# Minibinder variants against the chordin CHRD domain

The target is a CHRD domain of chordin from Xenopus laevis.

Target sequence: CDTLQSVLSGGDALNPTKTGAVGSASITLHENGTLEYQIQIAGTMSTVTAVTLETKPRRKTKRNILHDMSKDYHDGRVWGYWIDANARDLHMLLQSELFLNVATKDFQEGELRGQITPLLY

Starting binder: QLSPEEEIEYLIGKFLDNILEVLVASGFLPPEHRPEARRRLAEAVRRLRHSGTEEEVARALIKILMEFPVQGKRLIKQLVRKFARAIMQLKQ

The two are predicted to dock like this:
Amino acid sequence: CDTLQSVLSGGDALNPTKTGAVGSASITLHENGTLEYQIQIAGTMSTVTAVTLETKPRRKTKRNILHDMSKDYHDGRVWGYWIDANARDLHMLLQSELFLNVATKDFQEGELRGQITPLLY
Amino acid sequence: QLSPEEEIEYLIGKFLDNILEVLVASGFLPPEHRPEARRRLAEAVRRLRHSGTEEEVARALIKILMEFPVQGKRLIKQLVRKFARAIMQLKQ
């Protein structure tokens, strides 16, 4: 298993926000290729509407969502699995090319965002 | 009506509370330590935010959190550095 992490902040949002909200994530890449994610989010300015795994956008205004975690969101926490990530997705993950994004009613394109980075050494 | 300084202090307090909530929820900080951690972190920010650099603030906050029985130290350090950056941006 490989462990990765992310710190989510408003400053990292695609359109940076002046929120006091924060988030943290632990991501486990299991030997069978399944990604397990555990995310904690506190203090968003409005209701969370989506939690997503995304690549860096090709165009400034167009997001590229790889996996929608919103069904796993409950009361500031996200815990779930992405079973069918392919080799390209896992390569991008391990190269720190994937991001977590938290959208809210007031910030529909994202209030918080964080780069996912491996916990190596 | 809050003065500009009072608004900054309110936002810093929100940041601290949200950080500690996340650390407790993650299992990284035992909840019984949250009140003392909050007090010590707030005091350090009050002492340093006008006269300290971003790195001095980050280092002081990291030192405080490392004195508690925490887990997830790399994530804690990253979170604190983002917080220190955000605090310093509130000065201007």
């Amino acid at each position: 298993c490989d462990t990765l992490q992310s710190v989510l902040s408003g400053g990292d949002a695609l359109n940076p926000t002046k929120t006091g909200a924060v988030g943290s994530a632990s991501i486990t890449l299991h030997e069978n290729g399944t990604l397990e994610y555990q995310i904690q989010i506190a203090g968003t300015m409005s209701t969370v509407t989506a939690v997503t795994l995304e690549t860096k956008p090709r165009r400034k205004t167009k997001r590229n969502i790889l996996h929608d975690m919103s069904k796993d969101y409950h009361d500031g926490r996200v815990w779930g699995y992405w079973i069918d990530a392919n080799a390209r997705d896992l390569h991008m993950l391990l190269q720190s090319e994937l991001f977590l994004n938290v959208a809210t009613k007031d910030f529909q394109e994202g209030e918080l965002r964080g780069q996912i980075t491996p916990l190596l050494y | 009506q809050l003065s500009p300084e009072e608004e900054i202090e309110y936002l810093i307090g929100k940041f601290l509370d949200n950080i500690l909530e996340v650390l407790v929820a993650s299992g990284f900080l035992p909840p019984e330590h949250r009140p003392e951690a909050r007090r010590r972190l707030a005091e350090a920010v009050r002492r340093l935010r006008h006269s300290g650099t971003e790195e001095e603030v980050a280092r002081a906050l990291i030192k405080i959190l490392m004195e508690f029985p925490v887990q997830g130290k790399r994530l804690i350090k990253q979170l604190v550095r983002k917080f220190a950056r955000a605090i310093m941006q509130l000065k201007q």

The structures and changes in binding described here are all predicted, not measured.

## Helix 4 and the neighbouring end of helix 1

What does Q78L do in the binder's helix 4? The variant is predicted to bind more weakly than the start, which remains the running best. Gln78 forms a hydrogen bond with the target's strand residue Gln5, whereas leucine only grazes target Gln5 and Val7. The substitution seems to give up a polar contact for little packing in return.

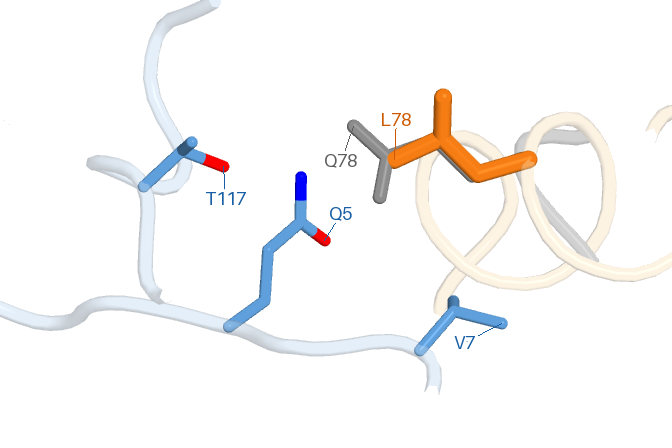
Q78L beside target Gln5, Val7 and Thr117, with the old side chain in gray, the new one in orange and target residues in blue. The close-ups each come from a single predicted structure, whose polar contacts are dashed; the text goes by what most predictions agree on, which may be fewer bonds.

What if F15I and I19W in helix 1 join L75H and K82F in helix 4? Together they are expected to hurt. Ile15 keeps phenylalanine's contact with target Gly20 but loses Thr19, and Trp19 hardly reaches target Val22. His75 leaves target Val7 and Ser24, lying against Gln5 and Leu119. Phe82 still meets target Val7 but cannot form lysine's salt bridge to Asp12. Binder Ser26 also loses its hydrogen bonds, so there are several possible causes.

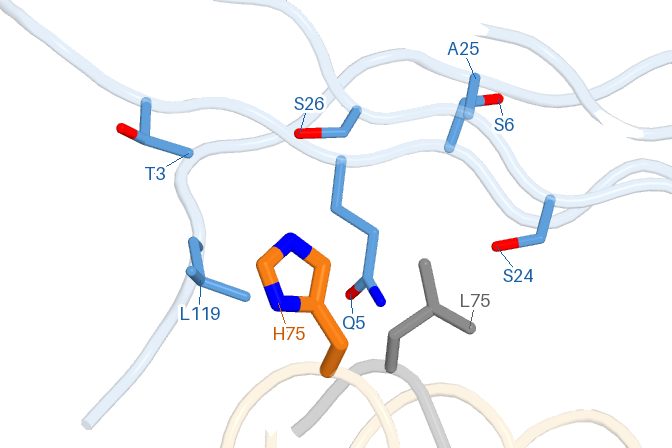
L75H among target residues including Gln5, Ser24 and Leu119.

How do S26T in helix 1 and R74L in helix 4 fare together? This variant is predicted to bind slightly more tightly and becomes the running best, carrying both forward. Thr26 rests against target Gln40 in place of serine's hydrogen bonds to Ser24 and Gln40. Leu74 keeps a nonpolar contact with target Leu119 but drops arginine's bond to the Leu120 backbone. The contacts mostly show losses and do not explain the small gain.

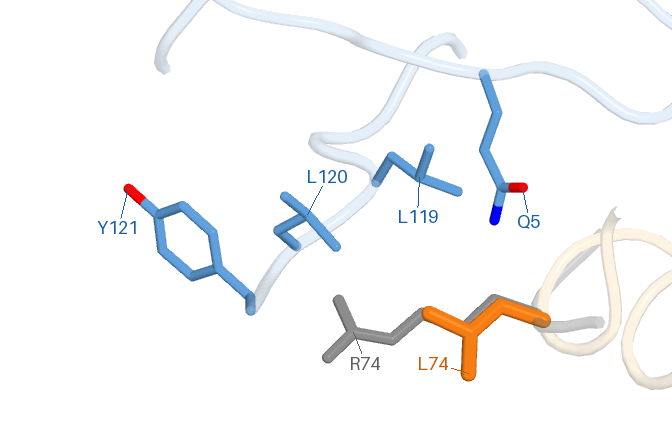
R74L near target Gln5, Leu119, Leu120 and Tyr121.

## The target's Gly20 loop and adjoining strands

What follows from N18T and I19V in helix 1? Predicted binding is far weaker. In the running best, Asn18 hydrogen-bonds to the backbone of target Gly20 and sits against Ala42, while Ile19 touches target Val22. The variant has no reliable placement on the target. Its shorter, branched side chains may miss these partners, but their effects cannot be separated.

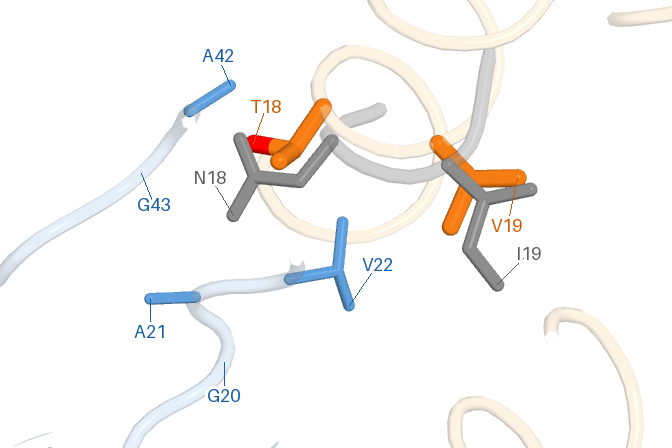
N18T and I19V with target Gly20, Ala21, Val22 and Ala42.

And N18Y alone? It is expected to hurt greatly, leaving the binder without a well-defined bound position. Here the loss belongs to position 18. Asparagine's compact amide probably fits between target Gly20 and Ala42 in a way that a large aromatic ring cannot reproduce.

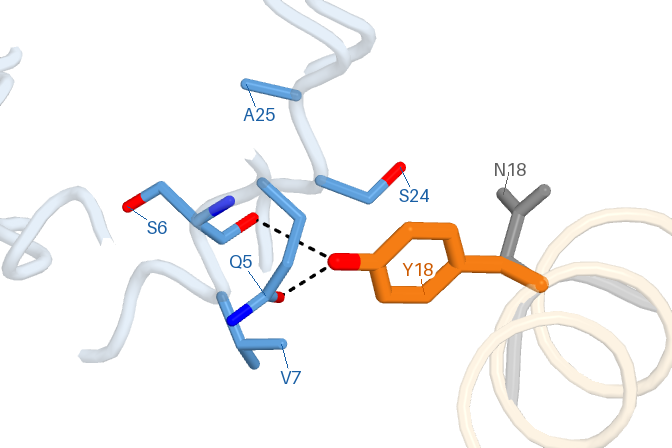
N18Y with target Gln5, Val7 and Ser24, the old binder overlaid on the new pose.

What comes of pairing T26S with L75M? The pair is predicted to bind more weakly than the running best. Ser26 regains a hydrogen bond to target Gln40, and Met75 reaches target Gln5 and Val7 as well as Ser24. However, binder Phe15 and Ile19 lose touch with target Val22, and binder Leu74 with target Leu119. These hydrophobic losses may outweigh the gains, though neither substitution can be singled out.

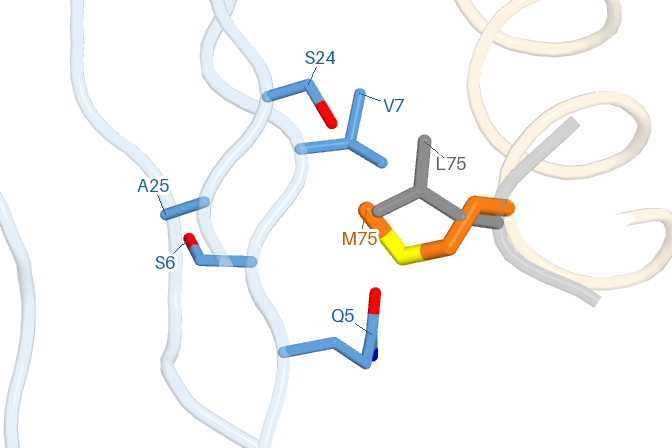
L75M beside target Gln5, Val7 and Ser24.

How does the binder respond to N18R, V22Y, Q78W and K82L? It is predicted to bind far more weakly, and its new contacts are too uncertain to read. The set removes the side chains that bond to target Gly20, Gln5 and Asp12. It also puts a bulky ring where binder Val22 meets the target's own Val22. Any of these changes could contribute.

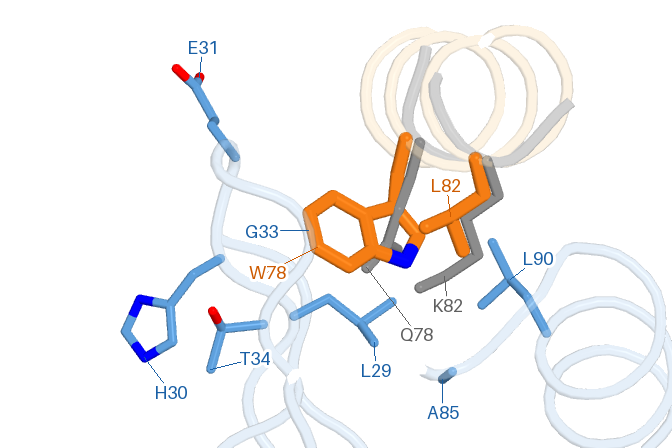
Q78W and K82L with target Leu29, His30 and Glu31, the old binder overlaid on the new pose.

What about N18H and I19D with L79K and K82Y? This combination is also expected to hurt badly, and no dependable complex emerges. Binder Ile19 and Leu79, which touch target Val22 and Val7 respectively, become charged, and burying charge against valine is generally costly. Binder Asn18 and Lys82 disappear too, so charge is only one candidate explanation.

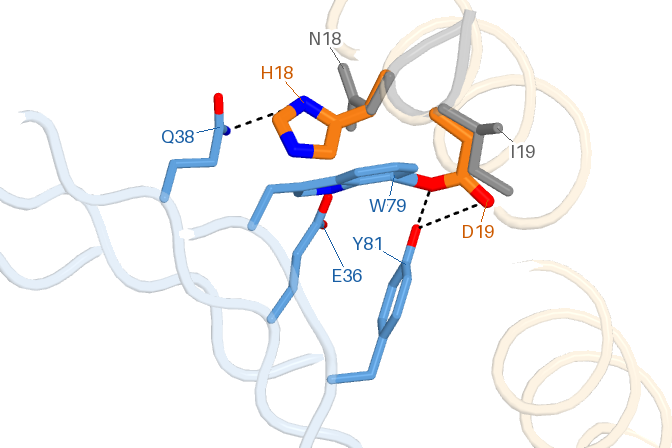
N18H and I19D with target Glu36, Gln38, Trp79 and Tyr81, the old binder overlaid on the new pose.

## The rim of the interface and nearby positions

Does A25N in helix 1 make a difference? Predicted binding is about the same, so the running best keeps Ala25. Alanine only brushes target Gln40 and Arg77, while asparagine lies against Arg77 and hydrogen-bonds to it. Elsewhere, some packing is gained and some lost. A bond at the edge may do little more than replace bonds to water.

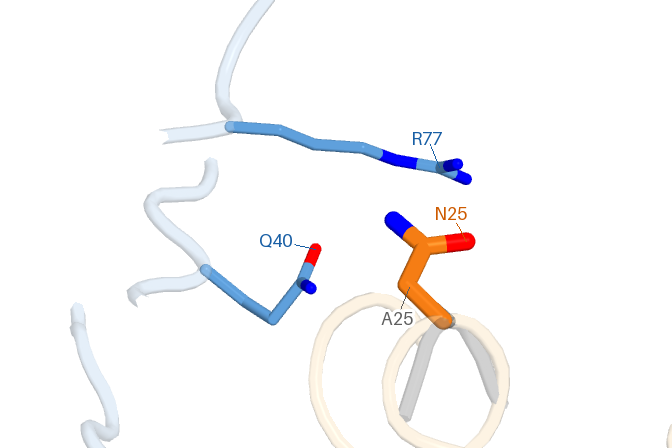
A25N beside target Gln40 and Arg77.

What is the effect of K14T in helix 1 with L74H in helix 4? The variant is predicted to bind more weakly. Binder position 14 scarcely meets target Gly20 with either side chain. His74 keeps the contact with target Leu119 and adds Leu120, bonding to its backbone, but binder Gln78 loses its bond to target Gln5. This mixed exchange does not clearly explain the result.

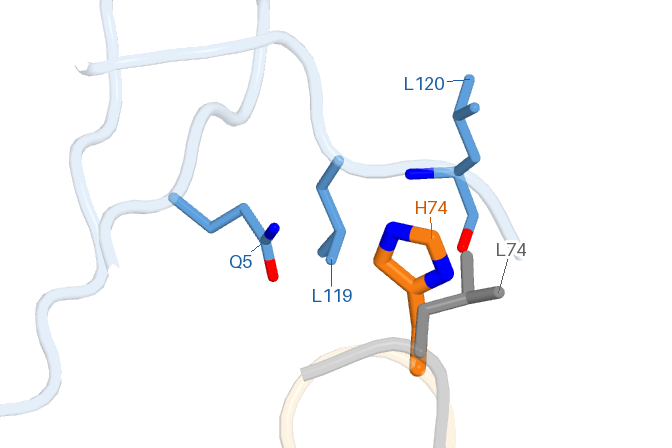
L74H beside target Gln5, Leu119 and Leu120.

Where do L11N, N18Y, T26S and L90S lead? They are expected to hurt greatly, with no trustworthy binding geometry. Beforehand, binder Leu11 touches target Thr19, binder Thr26 touches target Gln40, and Leu90 in helix 4 has no steady partner. N18Y causes a large predicted loss alone and could suffice here, leaving the other effects unknown.

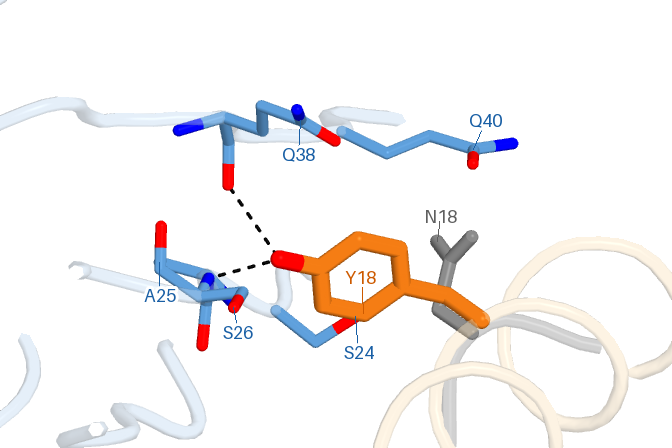
N18Y with target Ser24, Gln38 and Gln40, the old binder overlaid on the new pose.

How does K14Q combine with Q78F? Binding is predicted to be far weaker, and the binder cannot be placed with confidence. In the running best, Lys14 only skims target Gly20, while Gln78 bonds to target Gln5 and touches Val7. Together with Q78L, this suggests that hydrophobic replacements suit position 78 poorly, although K14Q may contribute.

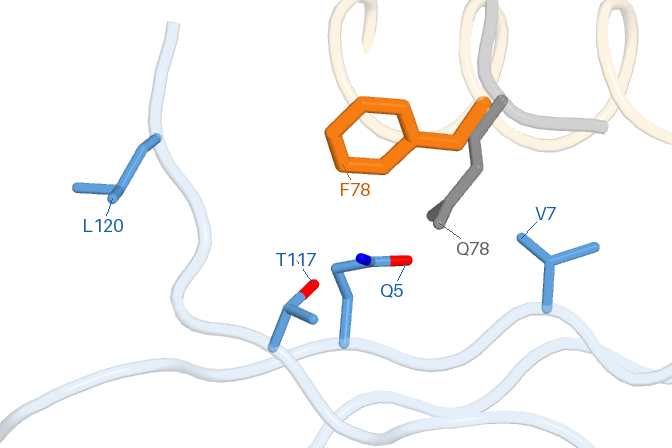
Q78F with target Gln5, Val7, Thr117 and Leu120.

## The binder's face toward Thr19 and Gly20

What does F15H change in helix 1? The substitution is expected to hurt. Phe15 lies against target Gly20 and Val22. Histidine stays by Gly20 and gains a hydrogen bond to the target's Thr19 backbone, but loses Val22. A larger, more hydrophobic ring may cover this loop better, outweighing the added bond.

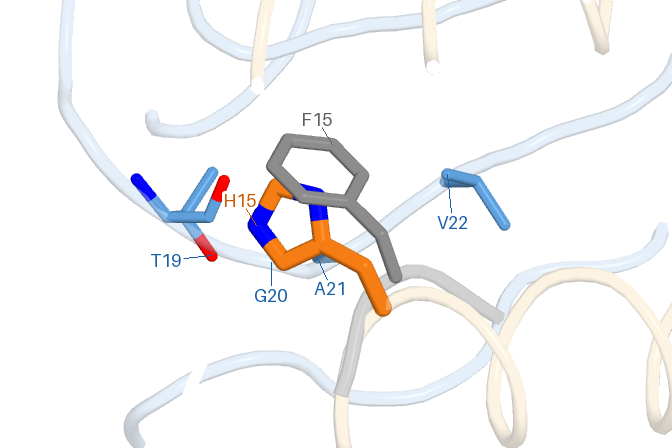
F15H beside target Thr19, Gly20, Ala21 and Val22.

What happens with F15Y, T26S, L74R and F83I? The variant is predicted to bind far more tightly, and all four substitutions pass into the running best. Tyr15 keeps a ring against target Gly20. Ile83 in helix 4 now reaches that glycine too, where Phe83 has no steady contact. Binder Val22 gains target Gly23, Ser24 and Ala42, although other contacts lapse, including binder Gln78's bond to target Gln5.

Ser26 and Arg74 touch the target only lightly and restore the starting residues, so the advantage over the start lies with F15Y and F83I as a pair. Glycine leaves its backbone accessible, and the pair may let both helices settle more closely around it.

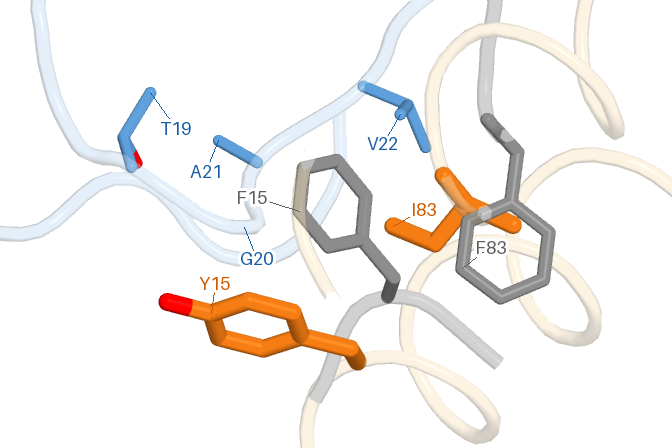
F15Y and F83I around target Thr19, Gly20, Ala21 and Val22.

## Helix 4 and the ends of the target chain

How does L75M fare alone in this setting? It is expected to help slightly and joins the running best. Leu75 touches target Gln5, while the longer, flexible methionine also spans Val7 and Ser24, plausibly fitting the strand surface better. It makes those same contacts in the earlier pairing with T26S, which is predicted to bind more weakly, so its benefit may depend on the surrounding residues.

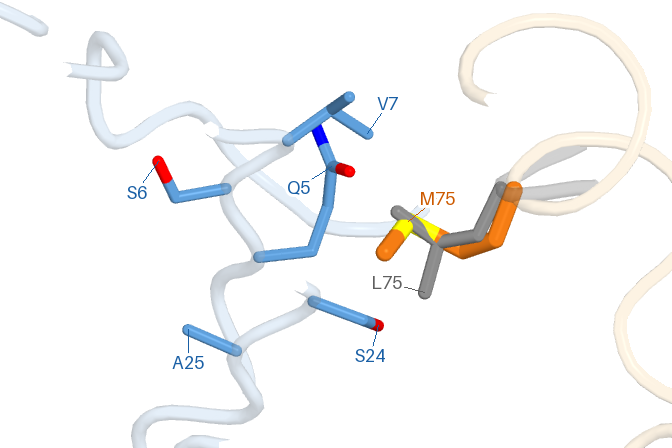
L75M with target Gln5, Ser6, Val7, Ser24 and Ala25.

What results from Q71T in a binder loop with R74Q, I76V and I83F in helix 4? The variant is predicted to bind far more weakly, and the running best stands. Binder positions 71 and 76 have no steady target contact before or after. Gln74 preserves the bond to the target's Leu120 backbone and adds packing there. Phe83 loses isoleucine's contact with target Gly20, and binder Val22 loses target Gly23 and Ala42. This reversal points toward a role for Ile83 without isolating it.

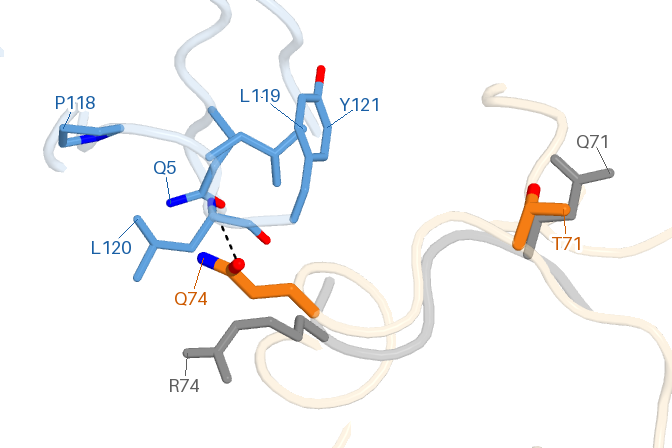
R74Q and Q71T with target residues including Pro118, Leu119 and Leu120.

## The whole interface

The best design overall differs from the start by F15Y, L75M and F83I. It is predicted to bind far more tightly than the start, with a confidently modelled interface.

Its sequence: QLSPEEEIEYLIGKYLDNILEVLVASGFLPPEHRPEARRRLAEAVRRLRHSGTEEEVARALIKILMEFPVQGKRMIKQLVRKIARAIMQLKQ

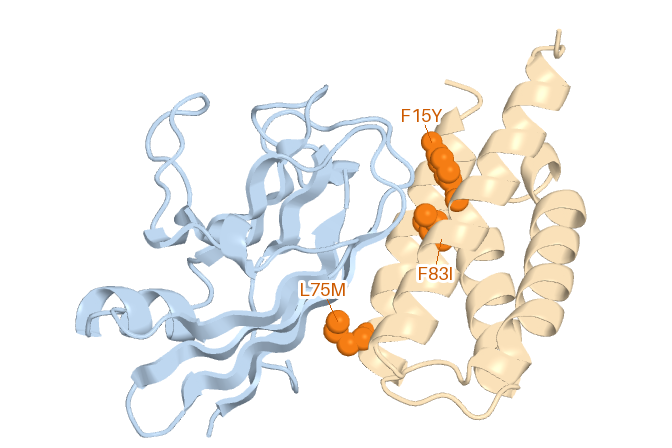
The final complex, with the target in pale blue, the binder in pale orange and side chains that differ from the start as orange spheres.

On the binder's helix 1, the predictions favor Asn18, whose small amide bonds to the target's Gly20 backbone and sits against Ala42. Every variant replacing it is expected to bind far more weakly. They also favor a large aromatic ring at binder position 15 together with isoleucine at 83, both covering target Gly20. Compact binder Val22 fits against target residues 22 to 24, Ile41 and Ala42, flanked by binder Glu21, Ala25 and Ser26.

On helix 4, the favored design surrounds target Val7 with Met75, Gln78, Leu79 and Lys82. That means flexible or aliphatic hydrophobic side chains at 75 and 79, glutamine at 78, and a positive charge at 82 to pair with target Asp12. Binder Arg74 bonds to the target's Leu120 backbone, though leucine is tolerated there alongside S26T.

The predictions argue against replacing binder Asn18, placing histidine at 15 or making position 78 hydrophobic. Charges at 19 and 79 and loss of Lys82 also look unfavorable, though only combined substitutions support this. An extra hydrogen bond alone is no assurance of tighter predicted binding.